The target is a DUF4351 domain-containing protein from Clostridium.

Target sequence: MTKTLFDPEVEKRGIEKGIAEGKAELLIKLLLKKFKNLPADYKDKIMNLPINAIDRIGMDIFDIDSVEELEEYFKFSE

Starting antibody Fv, numbered sequentially along each chain: VH: QITLKESGPTLVKPTQTLTLTCTFSGFLLSDSKNGTSWIRQPPGKALEWLASINVQDKKYYNPSLKSRLTVTKDTSKNQVVLTMTNMDPVDTATYYCAREDRFAFKYWGQGTLVTVSS VL: DIQMTQSPSSLSTSVGDRVTITCRASQDIYNFLAWYQQKPGKAPKLLIYDATNLQSGVASRFSGSGSGTDFTFTISSLQPEDVATYFCQQYGSRPLTFGQGTKLEIK

Folding the sequences together gives this model.
Amino acid sequence: MTKTLFDPEVEKRGIEKGIAEGKAELLIKLLLKKFKNLPADYKDKIMNLPINAIDRIGMDIFDIDSVEELEEYFKFSE
Amino acid sequence: QITLKESGPTLVKPTQTLTLTCTFSGFLLSDSKNGTSWIRQPPGKALEWLASINVQDKKYYNPSLKSRLTVTKDTSKNQVVLTMTNMDPVDTATYYCAREDRFAFKYWGQGTLVTVSS
Amino acid sequence: DIQMTQSPSSLSTSVGDRVTITCRASQDIYNFLAWYQQKPGKAPKLLIYDATNLQSGVASRFSGSGSGTDFTFTISSLQPEDVATYFCQQYGSRPLTFGQGTKLEIK
């Protein structure tokens, strides 16, 4: 007899976290292609952004002209 | 508490240049992580975004008005300034400054009505 | 430029009624849409951001839904103080653009 560990709220949070991590990894690849380099702590900051902030950077990527402009988006982790 | 207040002339003649100032209270622009925008609303009509300036002094302009607009920031006076050249009666509107927070415009000034007529 | 088409342009209904207002974007804006309330002579007040998130301090009778191009704003039970113009704003692409508004009145 196996007790189920399924909890709809735990599964929902796990899916959302996986989606956020996948989007952040793709975004970091795109930013490295665009800017060739990122400050050492920026990869960690991007990985910790909520999905909406990650999506906003992605939607703005053609309008972001320097790495320093990413600082405006890191406020979303607060 | 954070407040924004627009100041400048309320009556401008056609062809003149409008200069509006947004003054911030409750925080220092030098410490701000948020951008500032100028938005106008003609009487009875939809809002129209004019310009934005971010924390790195990058400026964004509505393409339809870009040749007429300049936005600047003076952190020593805690102010953001909009200049709009060659005013015309169709530019009669209430002009707002607004501050982005995360996702949208959370903080607005009270607005100032600018009438353009001879 | 992304055009925001809002409907209806005006609405007159009774206290306690459910109110529904829609915005359609001419291009996919994901969920980058806000809803504002504006009373005569006042600056807009942010109610909803990212299509569905209630701004802090805003009454729970206000809600938003949708993504992509079709968005809905709802007041679950209209109150007398909700008489105002409501409009959407997209921030998925510059220039930022606004719906023309819906004037809400109580009959």

All structures and binding changes described here are computed predictions, not measurements.

## Variant 1: heavy N54S

Heavy N54S, in CDR-H2, leaves predicted affinity about the same. Asn54 hydrogen-bonds to target Glu72 and rests against it, whereas the shorter serine hardly reaches it. Heavy Arg102 also loses a hydrogen bond to the backbone of target Glu78. Neither bond seems essential, and the starting design remains the reference.

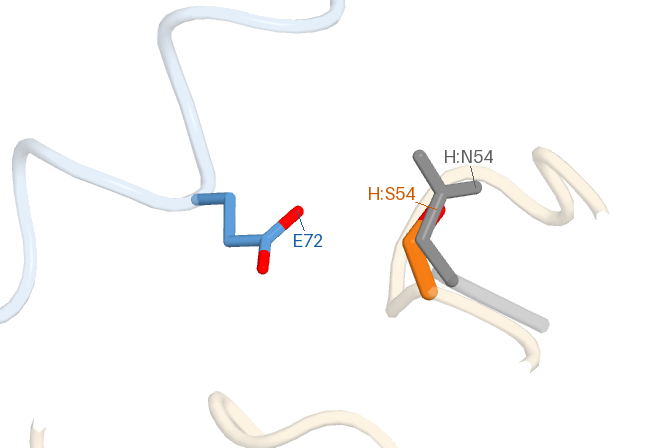
Heavy N54S beside target Glu72, with the old side chain in gray, the new one in orange and the target in blue. Each close-up shows one of several predicted models, with close polar atoms joined by dashes; the description keeps to bonds found in a majority of the models.

## Variant 2: heavy Q56Y + light G92I

Combining heavy Q56Y in CDR-H2 with light G92I in CDR-L3 is predicted to impair binding. In the reference, Gln56 skims target Glu68, Glu69, Glu71 and Glu72, while Gly92 just reaches target Met59. Both mutations add bulk, but the variant cannot be placed reliably on the target, so no contacts explain the loss. Neither is kept.

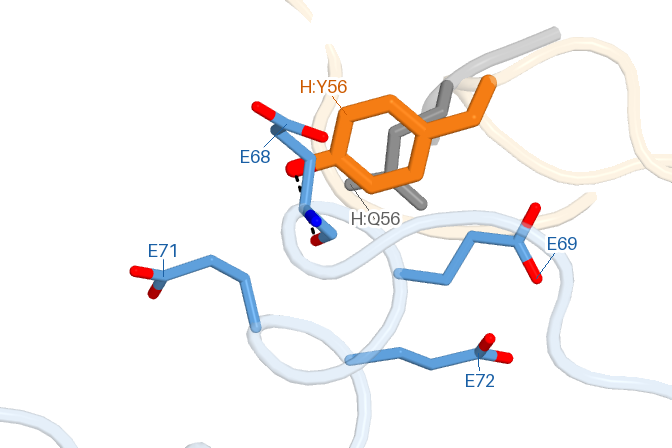
Heavy Q56Y with target Glu68, Glu69, Glu71 and Glu72.

## Variant 3: heavy V55R + K58Y

Predicted affinity falls with heavy V55R + K58Y, both in CDR-H2. Val55 lies against target Glu72, and Lys58 forms salt bridges with target Asp65 and Glu69 and a hydrogen bond to the backbone of Asp63. The variant's pose is uncertain. Losing the lysine's charge beside this acidic patch is a plausible cause, although Arg55 may also contribute.

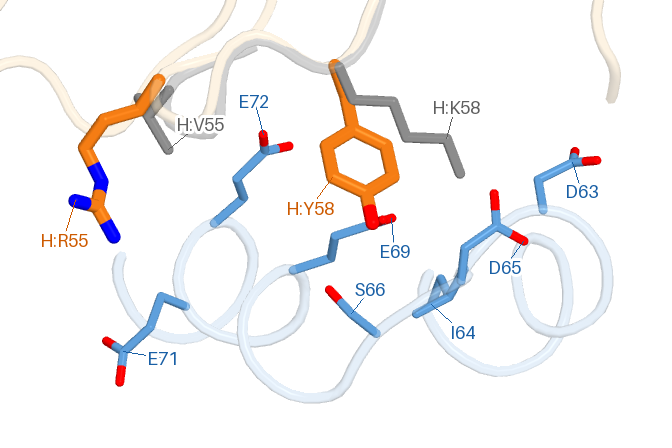
Heavy V55R + K58Y laid onto the reference pose, with target Asp63, Asp65, Glu69 and Glu72 among the residues drawn.

## Variant 4: light Y91E

The CDR-L3 variant light Y91E is expected to be a weaker binder. Tyr91 uses its backbone to hydrogen-bond to target Arg56. A glutamate could in principle pair with that arginine, but no dependable pose emerges, and the reason for the decline stays open.

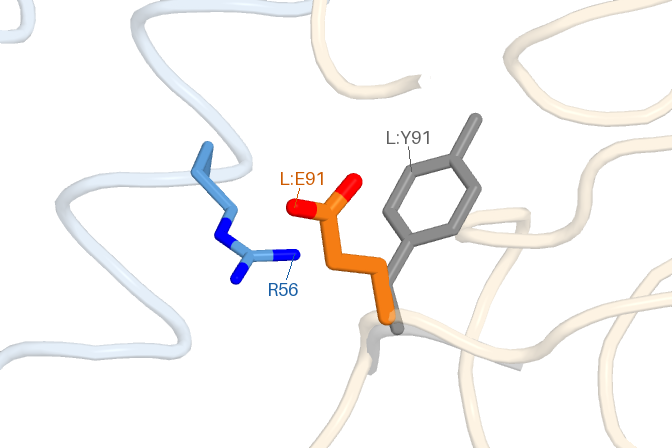
Light Y91E with target Arg56.

## Variant 5: heavy V55L

With heavy V55L, predicted affinity is essentially unchanged. Leucine leans on target Glu72 just as valine does. Heavy Gln56 gains a hydrogen bond to the backbone of target Glu68, while heavy Arg102 loses its bond to target Glu78. One extra carbon brings this position no new packing partner, and the starting design is still the reference.

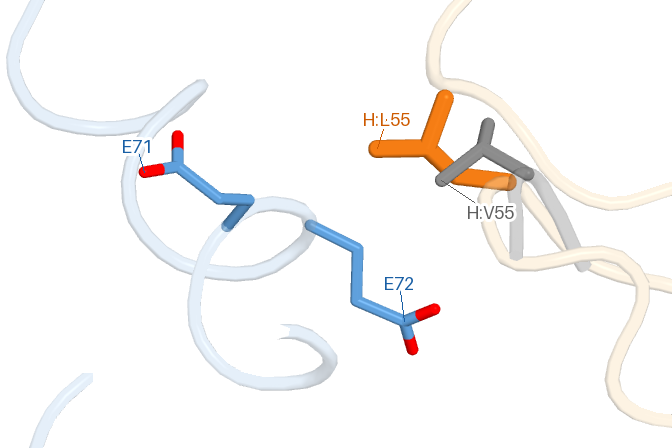
Heavy V55L with target Glu71 and Glu72.

## Variant 6: heavy N34D + V55F

Predicted affinity rises sharply with heavy N34D + V55F. In CDR-H1, Asn34 hydrogen-bonds to target Lys75, and aspartate, similar in shape but negatively charged, turns that contact into a salt bridge. In CDR-H2, the phenylalanine ring covers target Glu71 as well as Glu72.

Other contacts follow. Heavy Lys33 forms a salt bridge with target Glu71, heavy Gln56 bonds to the backbone of target Glu68, and light Tyr30 meets target Met59, although heavy Arg102 loses its bond to target Glu78. Better charge pairing and broader packing along the target helix probably account for the gain, but neither mutation can be credited alone. Both enter the new reference.

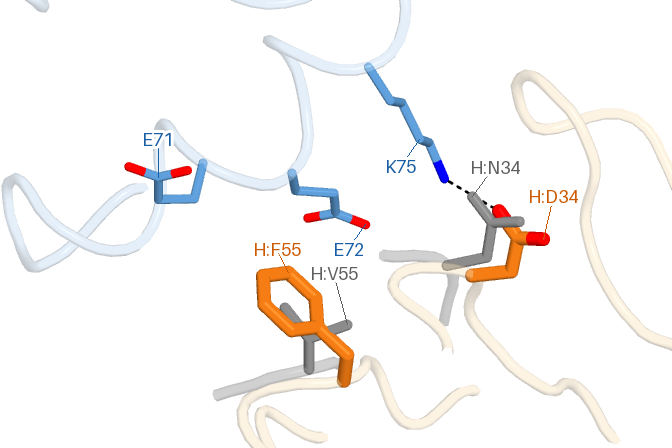
Heavy N34D + V55F with target Glu71, Glu72 and Lys75.

## Variant 7: heavy Q56Y + light Y91D

For heavy Q56Y + light Y91D, predicted affinity is lower than for the new reference. Tyr56 keeps the bond to the backbone of target Glu68 and adds packing against Glu68, Glu69 and Glu71. Asp91 keeps the backbone bond to target Arg56 and adds a salt bridge to it, and heavy Arg102 pairs with target Asp60.

However, heavy Phe55 comes away from target Glu72, and heavy Phe103 from target Tyr73. That lost aromatic packing may outweigh the additions, since new polar contacts must also repay the cost of shedding water. Both mutations are dropped.

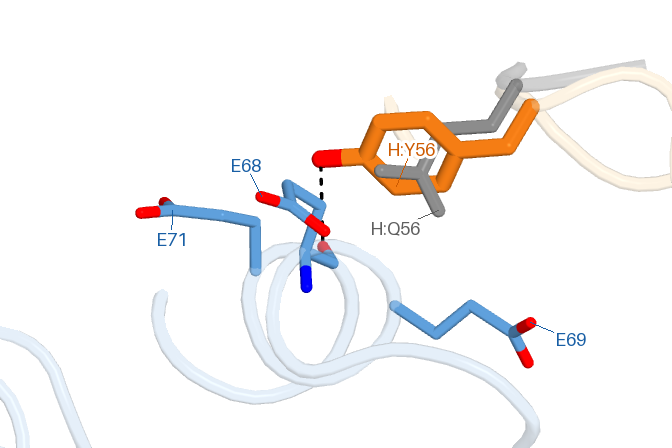
Heavy Q56Y with target Glu68, Glu69 and Glu71.

## Variant 8: heavy K33I + F103R

Heavy K33I + F103R, in CDR-H1 and CDR-H3, is predicted to impair binding. In the reference, Lys33 pairs with target Glu71 and bonds through its backbone to target Lys75, while Phe103 sits among target Arg56, Glu72, Tyr73 and Phe76.

The variant docks differently: Ile33 lies against target Arg56, Tyr73 and Phe76, and Arg103 reaches target Asp63 and the backbone of Met59. Removing a charge pair and a well-surrounded ring together probably undermines the original arrangement.

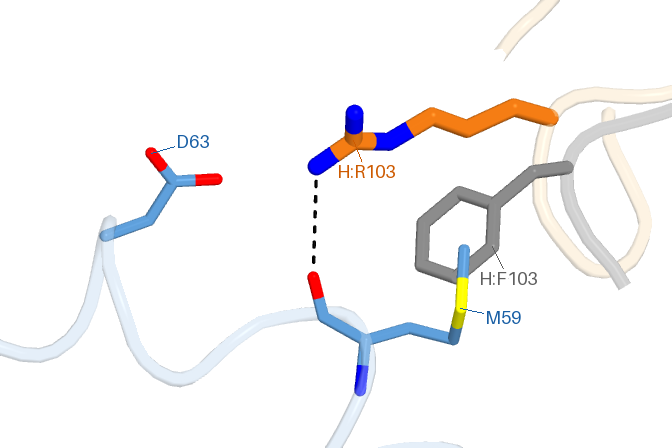
Heavy F103R with target Met59 and Asp63, the reference binder laid onto the new pose.

## Variant 9: heavy F55Y + light G92W

Heavy F55Y + light G92W gives a lower predicted affinity. Tyr55 still touches target Glu72 but no longer covers Glu71. Trp92 spreads over target Asp55, Arg56 and Met59, where glycine makes little contact, yet light Tyr30 loses target Met59 and heavy Phe103 loses target Tyr73. The large indole may displace its neighbors, or the added hydroxyl may suit position 55 poorly; this pair cannot separate the two.

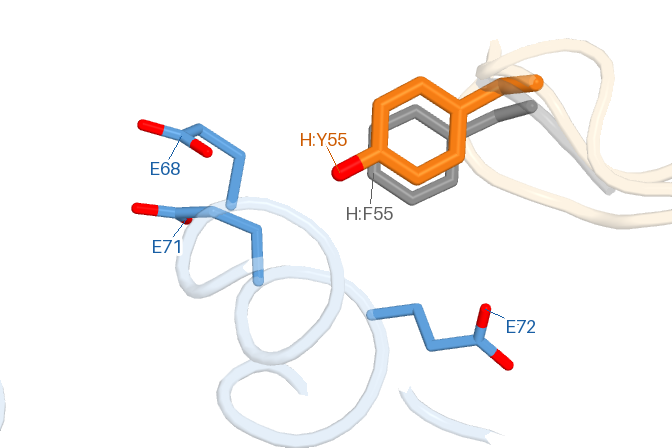
Heavy F55Y with target Glu68, Glu71 and Glu72.

## Variant 10: heavy R102K

Predicted affinity holds steady with heavy R102K in CDR-H3. Both side chains lie against target Phe76, suggesting that a long, positively charged chain serves here without arginine's particular guanidinium group. The reference keeps Arg102.

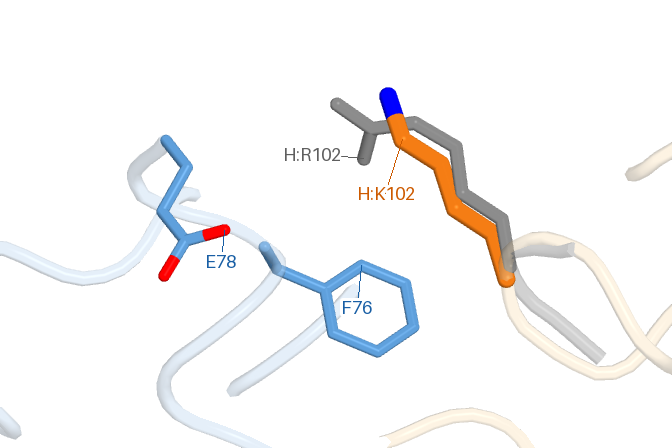
Heavy R102K with target Phe76 and Glu78.

## Variant 11: light Y91R

Light Y91R is expected to bind about as well as the reference. The hydrogen bond to target Arg56 survives, as a backbone contact can when the side chain changes. The pose shifts, and heavy Lys33 and Gln56 exchange their polar bonds to target Glu71 and Glu68 for simple packing, while heavy Phe55 picks up target Glu69. These changes appear to cancel, and Tyr91 stays.

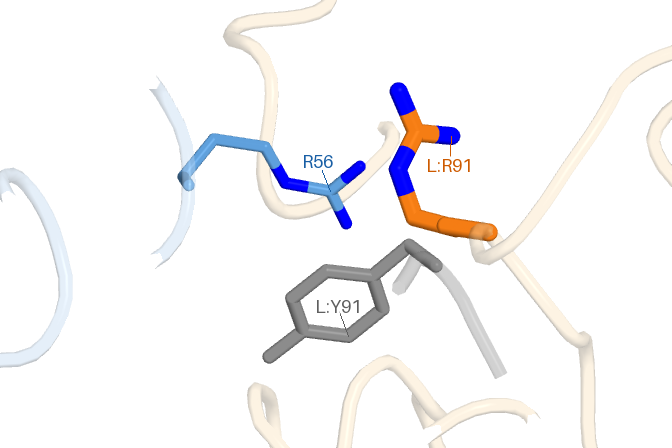
Light Y91R with target Arg56.

## Variant 12: light Y30I

Light Y30I, in CDR-L1, is predicted to improve binding. Isoleucine rests on target Asp55 and Met59, the same partners that tyrosine has, so the contacts alone do not explain the gain. A compact aliphatic side chain may simply fit the methionine better than a bulky phenol. Ile30 joins heavy Asp34 and Phe55 in the reference.

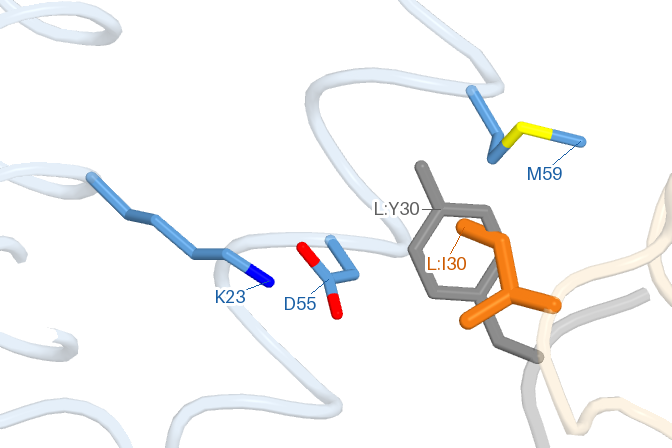
Light Y30I with target Lys23, Asp55 and Met59.

## Variant 13: heavy F55L + R102E

With heavy F55L + R102E, predicted affinity falls. Leucine only grazes target Glu72, where phenylalanine covers both Glu71 and Glu72. The nearby hydrogen bonds from heavy Lys33 to target Lys75 and from heavy Gln56 to target Glu68 also disappear. Glu102 stays against target Phe76 but brings a negative charge toward a largely acidic surface. Either mutation could be responsible, and neither is kept.

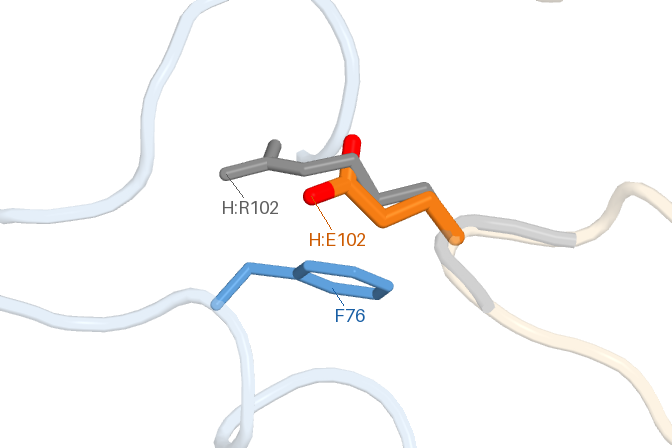
Heavy R102E with target Phe76.

## Variant 14: heavy Y60R

Heavy Y60R, in CDR-H2, makes little difference to predicted affinity. Tyr60 has only glancing contact with target Glu72, and arginine approaches target Asp63, Glu69 and Glu72 without forming a salt bridge. Light Arg94 does gain one with target Asp60, to no evident benefit. Positive charge at the fringe of the acidic patch seems insufficient, and the reference is unchanged.

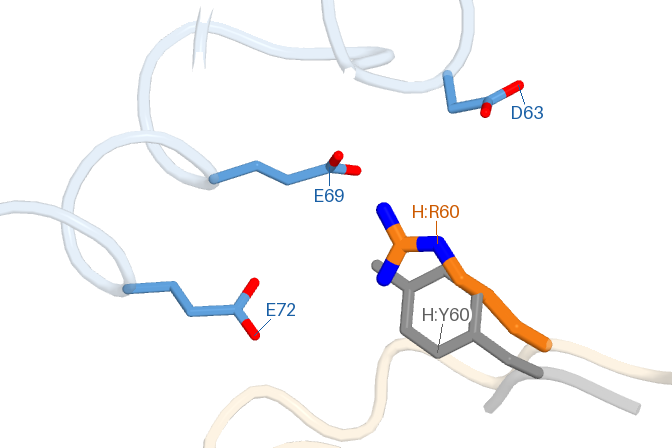
Heavy Y60R with target Asp63, Glu69 and Glu72.

## Variant 15: heavy K33L + N54S

The heavy K33L + N54S variant is expected to be a weaker binder. The antibody adopts another pose, in which Leu33 contacts target Ala53, Arg56 and Phe76 in place of Glu71 and Lys75. Ser54 loses asparagine's bond to target Glu72 and finds no stable partner.

Because N54S alone is neutral in the starting design, suspicion falls on the loss of Lys33. Variant 8, which also makes this position hydrophobic, likewise changes the pose.

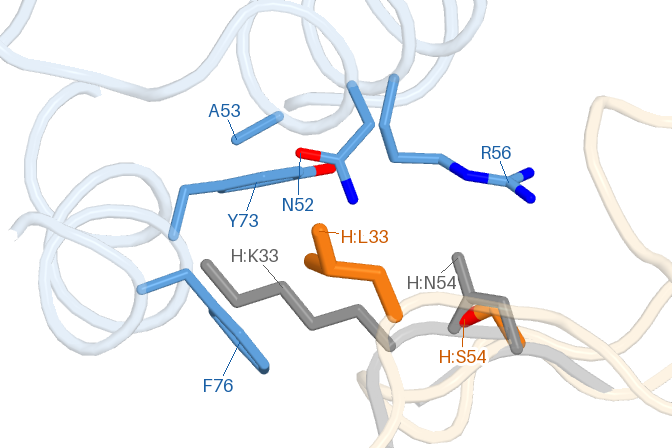
Heavy K33L + N54S with target Asn52, Ala53, Arg56, Tyr73 and Phe76, the reference binder laid onto the new pose.

## Variant 16: heavy K33R + light P95R

Predicted affinity is higher with heavy K33R + light P95R. Arg33 preserves the salt bridge to target Glu71 and the backbone bond to target Lys75, and now also lies along that lysine. In CDR-L3, Pro95 has no lasting contact, whereas Arg95 forms a salt bridge with target Asp63.

Packing also appears between heavy Asn54 and target Glu72, heavy Phe103 and target Lys75, and light Arg94 and target Asp60. The gain plausibly comes from adding a charge pair while preserving the existing one, though each mutation's share is unknown. Both are carried into the reference.

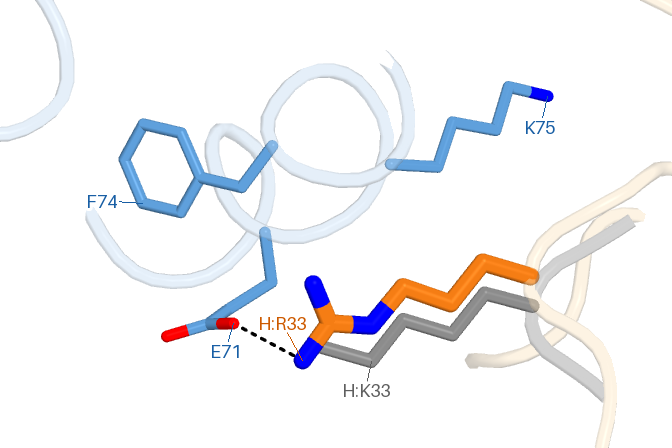
Heavy K33R with target Glu71, Phe74 and Lys75.

## Variant 17: heavy Q56Y + F103L

Heavy Q56Y + F103L is predicted to impair binding. Phe103 nestles among target Arg56, Glu72, Tyr73, Lys75 and Phe76, of which leucine retains only Arg56. Tyr56 gives up the bond to the backbone of target Glu68 and settles on Glu71 and Glu72. Heavy Phe55 loses both of those glutamates, and heavy Arg33 loses its salt bridge. The tyrosine may crowd out its neighbors while the leucine underfills its site, and neither is kept.

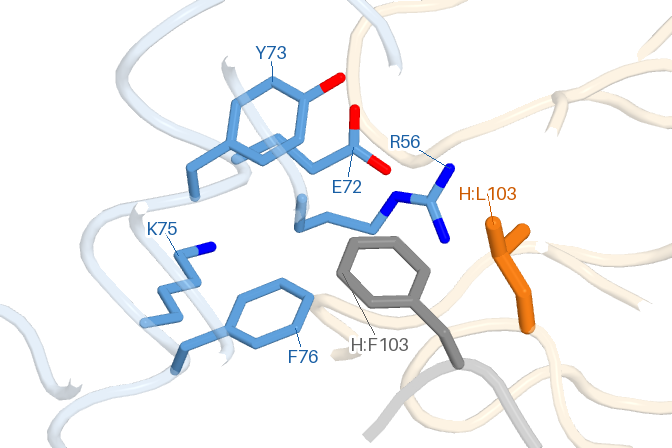
Heavy F103L with target Arg56, Glu72, Tyr73, Lys75 and Phe76.

## The final design and what the target favors

The best design is variant 16, which carries heavy K33R + N34D + V55F and light Y30I + P95R. Its predicted affinity is far higher than that of the starting design, and its interface is modelled with confidence.

Final sequence: VH: QITLKESGPTLVKPTQTLTLTCTFSGFLLSDSRDGTSWIRQPPGKALEWLASINFQDKKYYNPSLKSRLTVTKDTSKNQVVLTMTNMDPVDTATYYCAREDRFAFKYWGQGTLVTVSS VL: DIQMTQSPSSLSTSVGDRVTITCRASQDIINFLAWYQQKPGKAPKLLIYDATNLQSGVASRFSGSGSGTDFTFTISSLQPEDVATYFCQQYGSRRLTFGQGTKLEIK

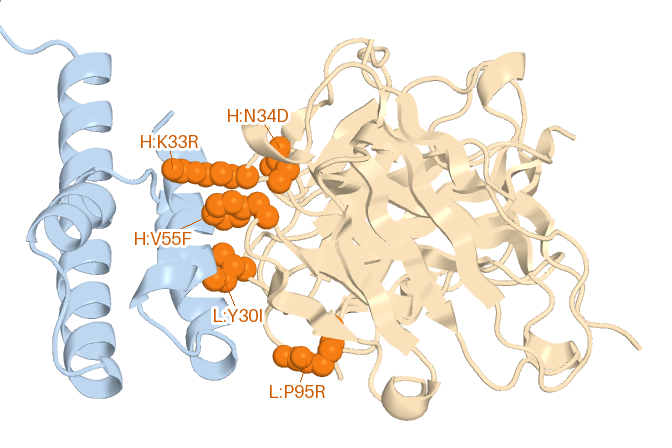
The final complex, with the target in pale blue, the binder in pale orange and the side chains that differ from the start as orange spheres.

The predictions favor charges that meet a specific partner on this mostly acidic, helical surface. Heavy Arg33 pairs with target Glu71, heavy Lys58 with target Asp65 and Glu69, light Arg94 with target Asp60 and Glu72, and light Arg95 with target Asp63. Negative charge suits the area around target Lys75, where heavy Asp34 and Glu100 form salt bridges.

For packing, they favor phenylalanine at heavy 55, across target Glu71 and Glu72, and at heavy 103, between target Arg56 and the helix bearing Tyr73 and Phe76. Beside target Met59, isoleucine is preferred to tyrosine at light 30, the only gain traced to a single mutation. There is some freedom elsewhere: heavy 54 accepts serine, heavy 102 lysine, and heavy 60 and light 91 arginine.

The predictions disfavor acidic residues at light 91. With less certainty, because these mutations appear only in pairs, they also argue against hydrophobic residues at heavy 33, tyrosine at heavy 56, bulk at light 92, replacing heavy Phe103, and giving up the positive charge at heavy 58 or 102. Added contacts are expected to help most when the existing charge pairs and aromatic packing stay in place.